# Nanobody substitutions at the surface of a DUF6292 domain-containing protein

The nanobody covered a patch of strands and adjoining loops on its target, a DUF6292 domain-containing protein from Saccharopolyspora. This surface mixed hydrophobic side chains with polar and charged ones, many of them acidic.

Target sequence: MDPTSRAADGLVNYINSVTDHLGSDVYEVDIDVEDVLATAIILVRPRVPTLVELPLLLTWDEVNGWALRVEIGDGDTTVLGYLGEDILPDAGLVEGFLAAAASGDHPGTVFPPGFRQPERNDDLEVRLAQLV

Starting nanobody sequence: EVQLLESGGGEVQPGGSLRLSCAASGSTGRILLMSWYRQAPGKQREWVSTITGGGKIDYAESVKGRFTISRDNAKNTLYLQMSSLRAEDTAVYYCARLDLLKGDDLWFRSYWGQGTLVTVKP

The predicted pose of the binder on its target:
Amino acid sequence: MDPTSRAADGLVNYINSVTDHLGSDVYEVDIDVEDVLATAIILVRPRVPTLVELPLLLTWDEVNGWALRVEIGDGDTTVLGYLGEDILPDAGLVEGFLAAAASGDHPGTVFPPGFRQPERNDDLEVRLAQLV
Amino acid sequence: EVQLLESGGGEVQPGGSLRLSCAASGSTGRILLMSWYRQAPGKQREWVSTITGGGKIDYAESVKGRFTISRDNAKNTLYLQMSSLRAEDTAVYYCARLDLLKGDDLWFRSYWGQGTLVTVKP
Repeated sequence: MDPTSRAADGLVNYINSVTDHLGSDVYEVDIDVEDVLATAIILVRPRVPTLVELPLLLTWDEVNGWALRVEIGDGDTTVLGYLGEDILPDAGLVEGFLAAAASGDHPGTVFPPGFRQPERNDDLEVRLAQLV
Repeated sequence: EVQLLESGGGEVQPGGSLRLSCAASGSTGRILLMSWYRQAPGKQREWVSTITGGGKIDYAESVKGRFTISRDNAKNTLYLQMSSLRAEDTAVYYCARLDLLKGDDLWFRSYWGQGTLVTVKP
């Protein structure tokens, strides 16, 4: 993604709107539009004490959208699920996704949605540019 | 590959101080956070303190005001300054690090040290 584009500005606004909705559960936010793959990482304070020793990772990327990840020891993180449905869902759906996982449910899907493929012409940047 | 090595543990009297160090070697990713954990005999490992890549710091309630986390990026080293030590602080202390590895996909790796023993004598 072009880091100087309106789409990049729109992504920052969208992620900030989601983190504002999540409120005090947000530990830190990292948004990266400088690299080939645009991403956001939201460090969420842990609420499930067994198996989870590091903050929960609520992530967004331009290929698969929202995912929730946990570190369970021994080096790697595990994807608990992808939200799916839409690459830019309302903040309430993202909050519901996180809340369901925090209660011990398995929300979303384990299959990466694949919203963006190399050859496909999609509307992600157009949608993001409307959020400036 | 990142390797973490803790040092600075030892025996200390109640009210004493120690400084733990965690030296990192090998670096392949962007640091998202660095943390200290501890595990007392017969207990689950518990979180002590975190410093994020962005510099935000947080502490477990039991150590606030007594422990200070810091890092030295030039030396690639994490520190825990412990003061006003109590018998309940006796534990093996571990440093941990979470990195972002980014290529075609978004990857995360955690790394853990082997631990350093802190004993606060009764």

All structures and effects on binding were computed from a model's assessment of the interface, and none was measured. Each trial was built on, and compared with, the best design so far. Numbering runs sequentially along each chain, without an antibody scheme, and every substitution was in the binder.

## Trial 1: K102L

Lys102 in CDR3 formed a salt bridge with target Asp32, hydrogen-bonded to target Thr39 and the Leu37 backbone, and lay against target Asp35. Leucine here was predicted to destabilize the complex severely and was not kept. The variant could not be placed reliably, but leucine can supply none of those polar bonds, which probably mattered.

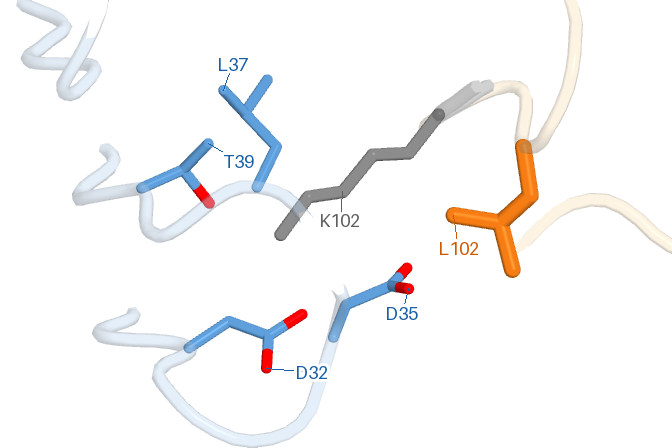
K102L laid onto the earlier pose, with the old side chain gray, the new one orange and target Asp32, Asp35, Leu37 and Thr39 blue. Only one of the repeated predictions is pictured each time, with dashes for its possible hydrogen bonds; only those that persist from model to model count as bonds in the text.

## Trial 2: L33R

Leu33 in CDR1 rested against target Pro55. With arginine, the nanobody was far more likely to bind, by the model, and became the best design so far. Arg33 formed a salt bridge with target Glu71, suggesting that charge pairing suited this position better than hydrophobic contact. Binder Thr52 also gained packing against target Tyr27 and Leu43.

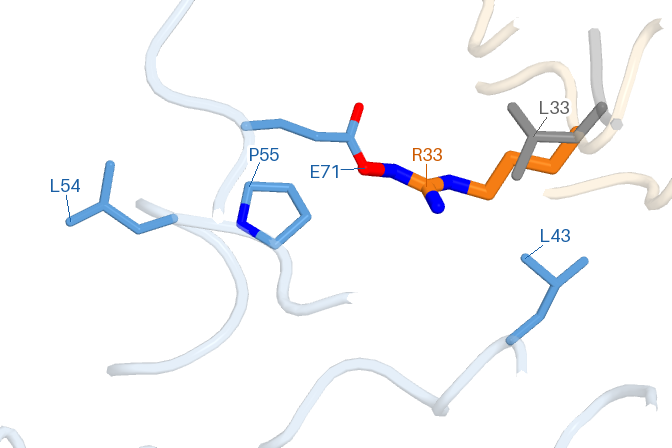
L33R with target Leu43, Leu54, Pro55 and Glu71.

## Trial 3: T52K

Thr52 in CDR2 sat against target Tyr27 and Leu43 and hydrogen-bonded to Glu28. The predicted effect of lysine was strongly negative, so threonine stayed. Lys52 touched target Glu28 without forming a salt bridge, the pose shifted, and binder Asp58 lost its contacts with target Tyr27 and Arg45. The site probably could not accommodate so long a side chain.

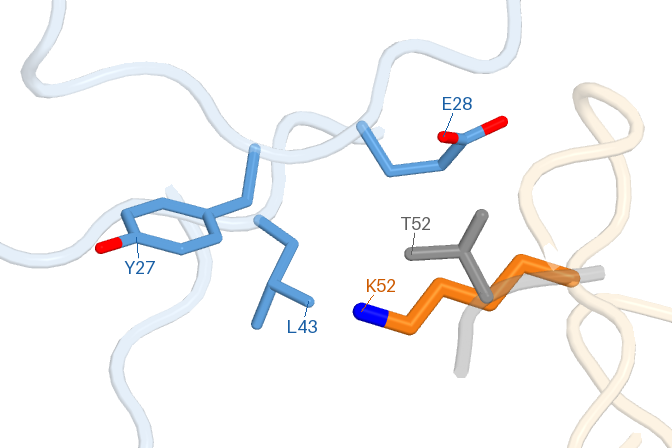
T52K with target Tyr27, Glu28 and Leu43.

## Trial 4: T52N/R109I

Thr52 was replaced together with Arg109 of CDR3, which lay against target Gly75 and formed a salt bridge with Asp76. The pair was predicted to destabilize the complex greatly and was dropped. Asn52 only grazed target Glu28, and Ile109 scarcely reached target Gly75. Both sites lost polar bonds, so this trial alone could not apportion the cost.

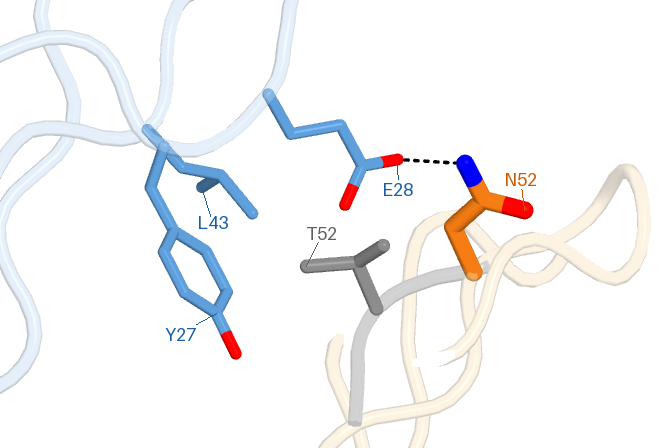
T52N in the double variant, with target Tyr27, Glu28 and Leu43.

## Trial 5: T52N

Asparagine alone replaced Thr52 at its contact with target Tyr27, Glu28 and Leu43. By the model, this variant was less likely to bind, and it was set aside. Asn52 kept the Tyr27 packing and Glu28 hydrogen bond but lost Leu43, while the backbone of binder Gly54 released Glu28. Threonine's compact, branched shape apparently fitted better. The larger loss in trial 4 suggested that R109I had added its own cost.

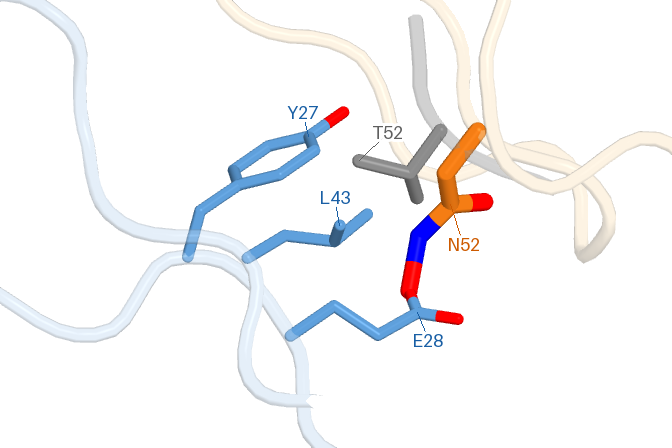
T52N alone, with target Tyr27, Glu28 and Leu43.

## Trial 6: L100V

Leu100 in CDR3 made hydrophobic contact with target Ile41. The predicted effect of valine was about neutral, and leucine was retained. Val100 still reached Ile41, so either aliphatic side chain seemed sufficient.

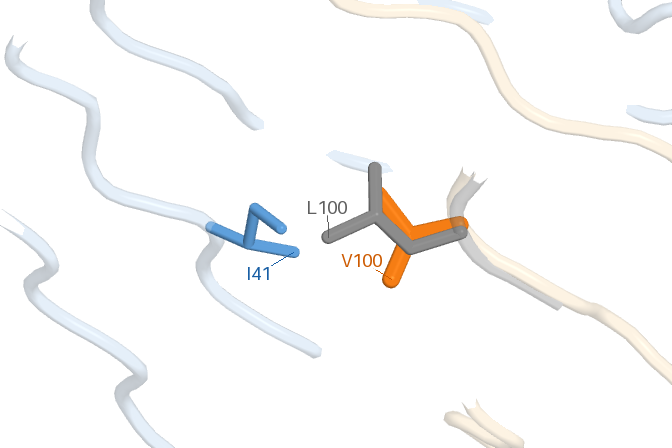
L100V with target Ile41.

## Trial 7: K56V

Lys56 in CDR2 made only glancing contact with target Tyr27 and Glu28. Valine was predicted to stabilize the complex and was carried forward. Val56 settled against Tyr27, whose ring probably favored a compact hydrophobic neighbor over a flexible, charged one.

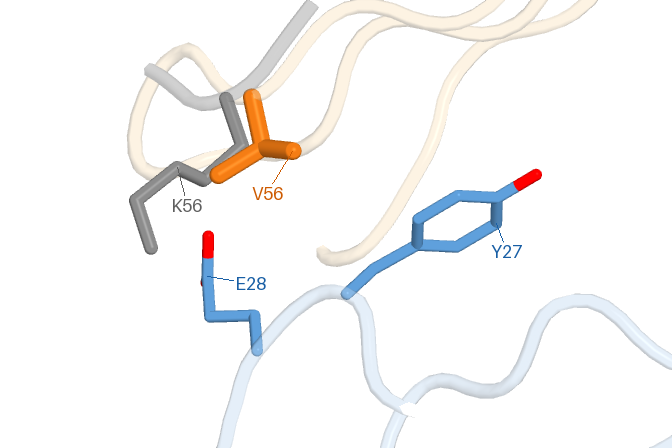
K56V with target Tyr27 and Glu28.

## Trial 8: R33Y

Tyrosine replaced Arg33, the salt-bridge partner of target Glu71. The predicted effect was negative, and arginine remained. Tyr33 leaned on target Leu43 instead. As with the original leucine, packing apparently offered less here than a complementary charge.

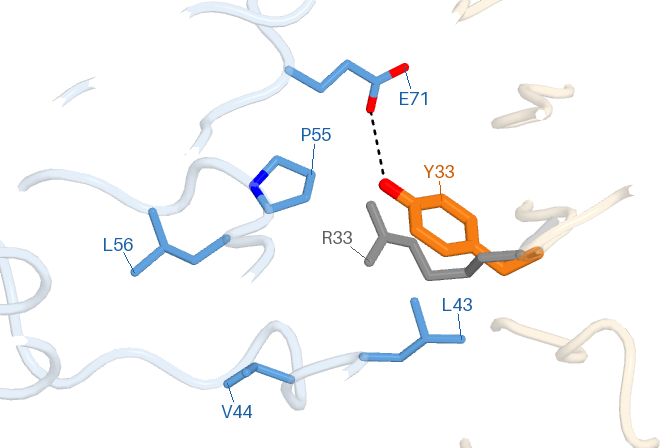
R33Y with target Leu43, Pro55 and Glu71.

## Trial 9: T52R

Arginine was introduced where Thr52 met target Tyr27, Glu28 and Leu43. The model rated this variant far less likely to bind, and it was discarded. No dependable pose emerged, but the result resembled that for lysine, suggesting that size outweighed any attraction to Glu28.

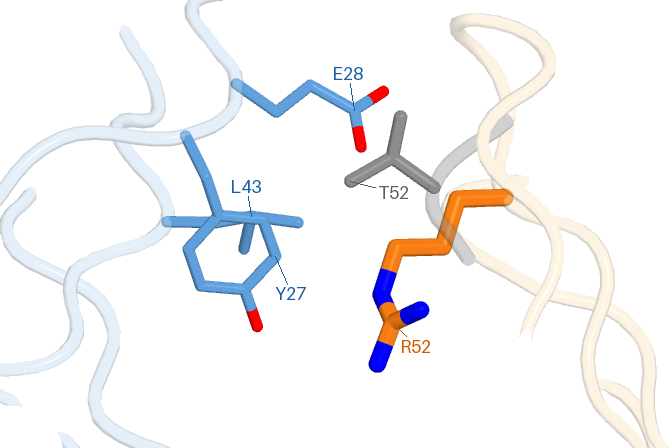
T52R with target Tyr27, Glu28 and Leu43.

## Trial 10: D58E/F108R

Asp58 in CDR2 hydrogen-bonded to target Tyr27 and formed a salt bridge with Arg45. Phe108 in CDR3 nestled among target Ile41, Leu57, Thr59, Arg69 and Thr77. Replacing both had a strongly negative predicted effect, and neither substitution was kept. In a different pose, Glu58 made no consistent contact, while Arg108 bonded to target Asp30 and Thr39 and still touched Ile41. Lost aromatic packing was a plausible cause, although it was not separated from the change at position 58.

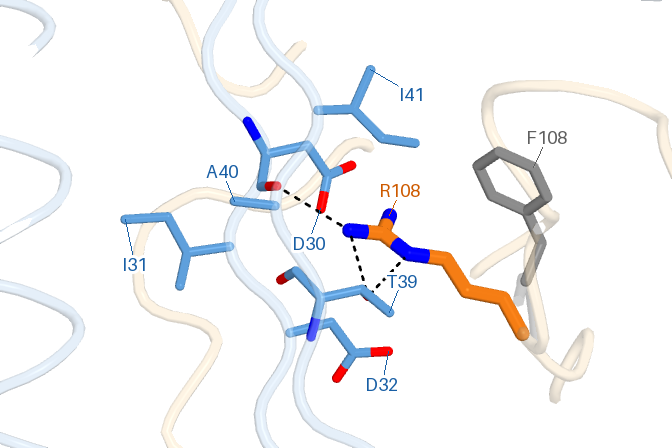
F108R, with the old binder laid onto the new pose, beside target Asp30, Thr39 and Ile41.

## Trial 11: R30Q

Binder Arg30 in CDR1 formed a salt bridge with target Asp30. The glutamine variant was about as likely to bind, by the model, and was not adopted. Gln30 hydrogen-bonded to the same aspartate, so a neutral polar contact appeared adequate.

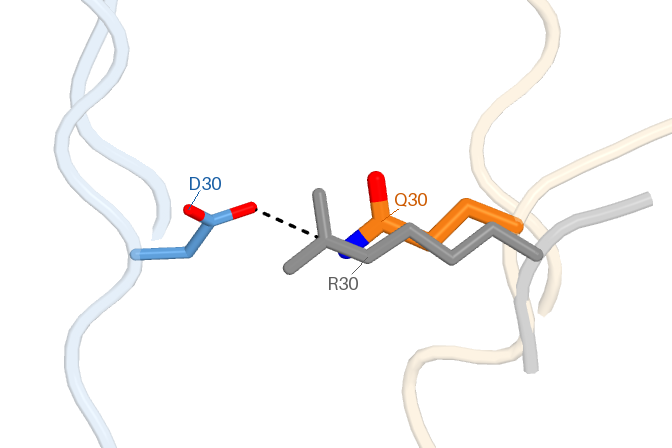
R30Q with target Asp30.

## Trial 12: L32W

Leu32 in CDR1 lay against target Leu43. Tryptophan was predicted to destabilize the complex sharply, and leucine stayed. The pose was too uncertain to assign new contacts, though the indole ring may have been too bulky.

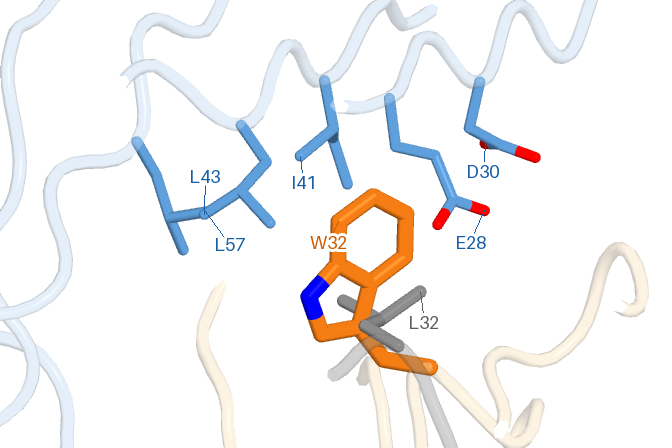
L32W with target Glu28, Asp30, Ile41, Leu43 and Leu57.

## Trial 13: S110L

Ser110 in CDR3 hydrogen-bonded to target Glu71 and shared a backbone hydrogen bond with target Gly75. Leucine made binding less likely in the model and was not retained. The Gly75 bond survived, but the Glu71 bond was lost, as was a backbone bond between binder Phe108 and target Thr77. A small polar residue probably fitted this loop better.

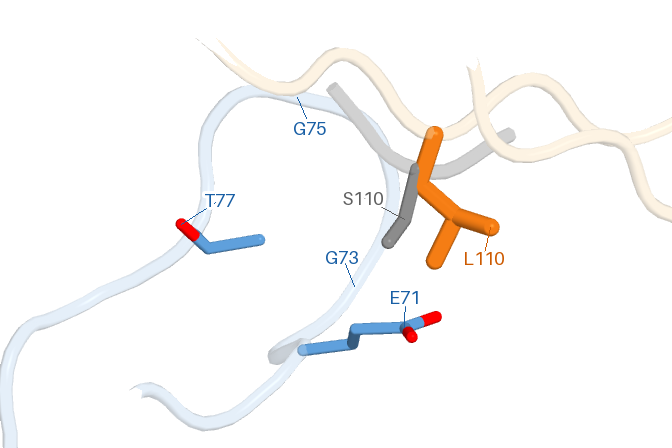
S110L with target Glu71, Gly73, Gly75 and Thr77.

## Trial 14: G103R/W107N

In CDR3, Gly103 hardly reached target Asp35, while Trp107 lay against and hydrogen-bonded to target Asp76. Together the substitutions were predicted to stabilize the complex, and both were carried forward. Arg103 formed a salt bridge with target Asp30, hydrogen-bonded to Thr39 and to the backbones of both residues, and lay across target Asp32 and Ile41. Asn107 only brushed Asp76. The arginine's network offered a likely explanation, but neither substitution was tried alone.

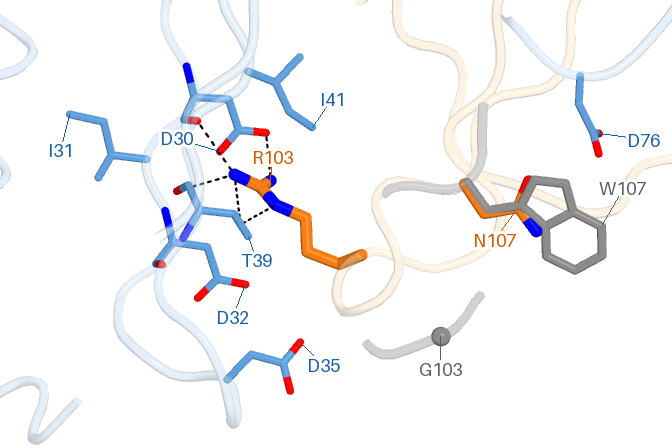
G103R/W107N, with the old binder laid onto the new pose, beside target Asp30, Asp32, Asp35, Thr39, Ile41 and Asp76.

## Trial 15: R109Y

Arg109 touched target Gly75 and paired with the charge of Asp76. Tyrosine had a large negative predicted effect and was rejected. No trustworthy pose was obtained, but, as with R109I, removing a positive charge beside this acidic loop was a likely cost.

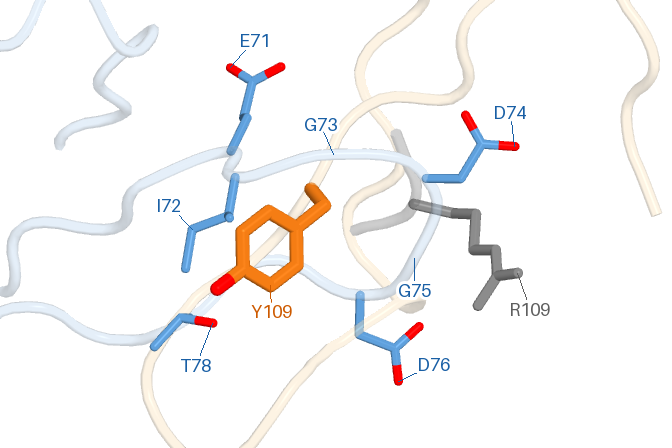
R109Y laid onto the earlier pose, with target Asp74, Gly75 and Asp76.

## Trial 16: L98K

Leu98 in CDR3 packed against target Leu57 and Glu71. By the model, the lysine variant was much less likely to bind, so leucine was kept. Lys98 traded those contacts for a hydrogen bond to target Thr77 and formed no salt bridge. That bond probably could not repay the lost packing and the cost of a charge in a hydrophobic position.

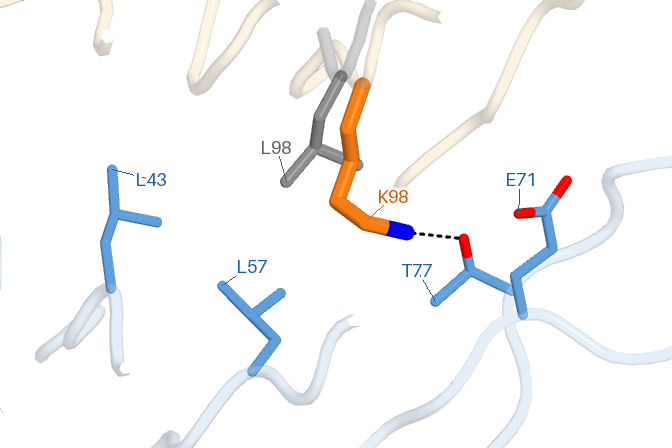
L98K with target Leu43, Leu57, Glu71 and Thr77.

## Trial 17: V56R/D58I

Val56 and Asp58 both contacted target Tyr27, and Asp58 also paired with target Arg45. The double substitution was predicted to leave stability roughly unchanged and was not adopted. Arg56 hydrogen-bonded to the Tyr27 backbone and Ile58 packed against that residue, while the Arg45 salt bridge disappeared. That bridge was thus dispensable in this combination, although opposing effects may have cancelled.

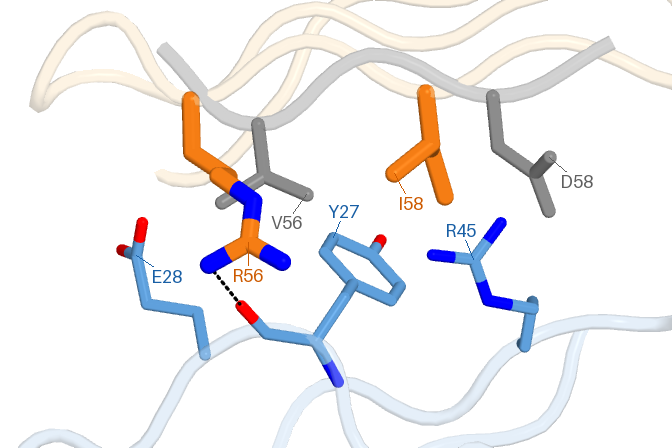
V56R/D58I with target Tyr27, Glu28 and Arg45.

## Final design: L33R/K56V/G103R/W107N

The variant from trial 14 ranked best overall. Its interface was predicted with confidence, and by the model it was far more likely to bind than the starting nanobody.

Final sequence: EVQLLESGGGEVQPGGSLRLSCAASGSTGRILRMSWYRQAPGKQREWVSTITGGGVIDYAESVKGRFTISRDNAKNTLYLQMSSLRAEDTAVYYCARLDLLKRDDLNFRSYWGQGTLVTVKP

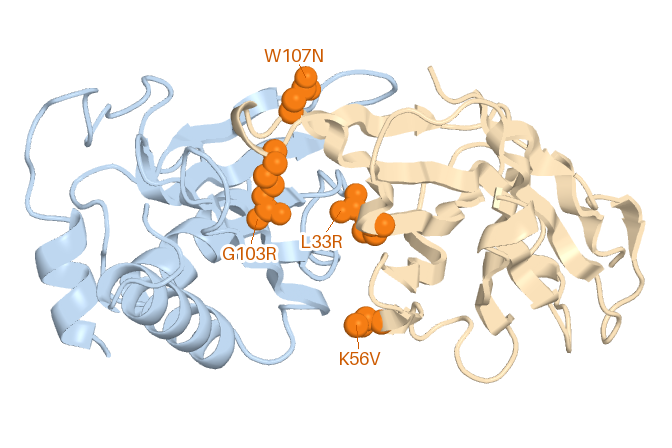
The whole final complex, with the target pale blue, the binder pale orange and the side chains of L33R/K56V/G103R/W107N as orange spheres.

## What this target wants from a binder

The predictions favored hydrophobic packing on the target's strands, with arginines placed to reach particular carboxylates. Binder Leu32, Leu98, Leu100 and Phe108 covered the patch formed by target Ile41, Leu43 and Leu57. Binder Arg33, Arg109 and Arg103 paired with target Glu71, Asp76 and Asp30, respectively, although Arg103 was assessed only alongside Asn107. Around target Tyr27 and Glu28, the model favored compact Thr52 and Val56 in the binder, and beside the target's Gly75 loop it preferred Ser110 to leucine. Binder position 30 tolerated glutamine, and position 100 tolerated valine.

Positive charge was not favored everywhere on this acidic surface: the predictions argued against lysine or arginine at binder position 52 and lysine at 98. They also disfavored asparagine at 52, tryptophan at 32, uncharged replacements at 33 and 109, and, at least in the starting design, leucine in place of Lys102.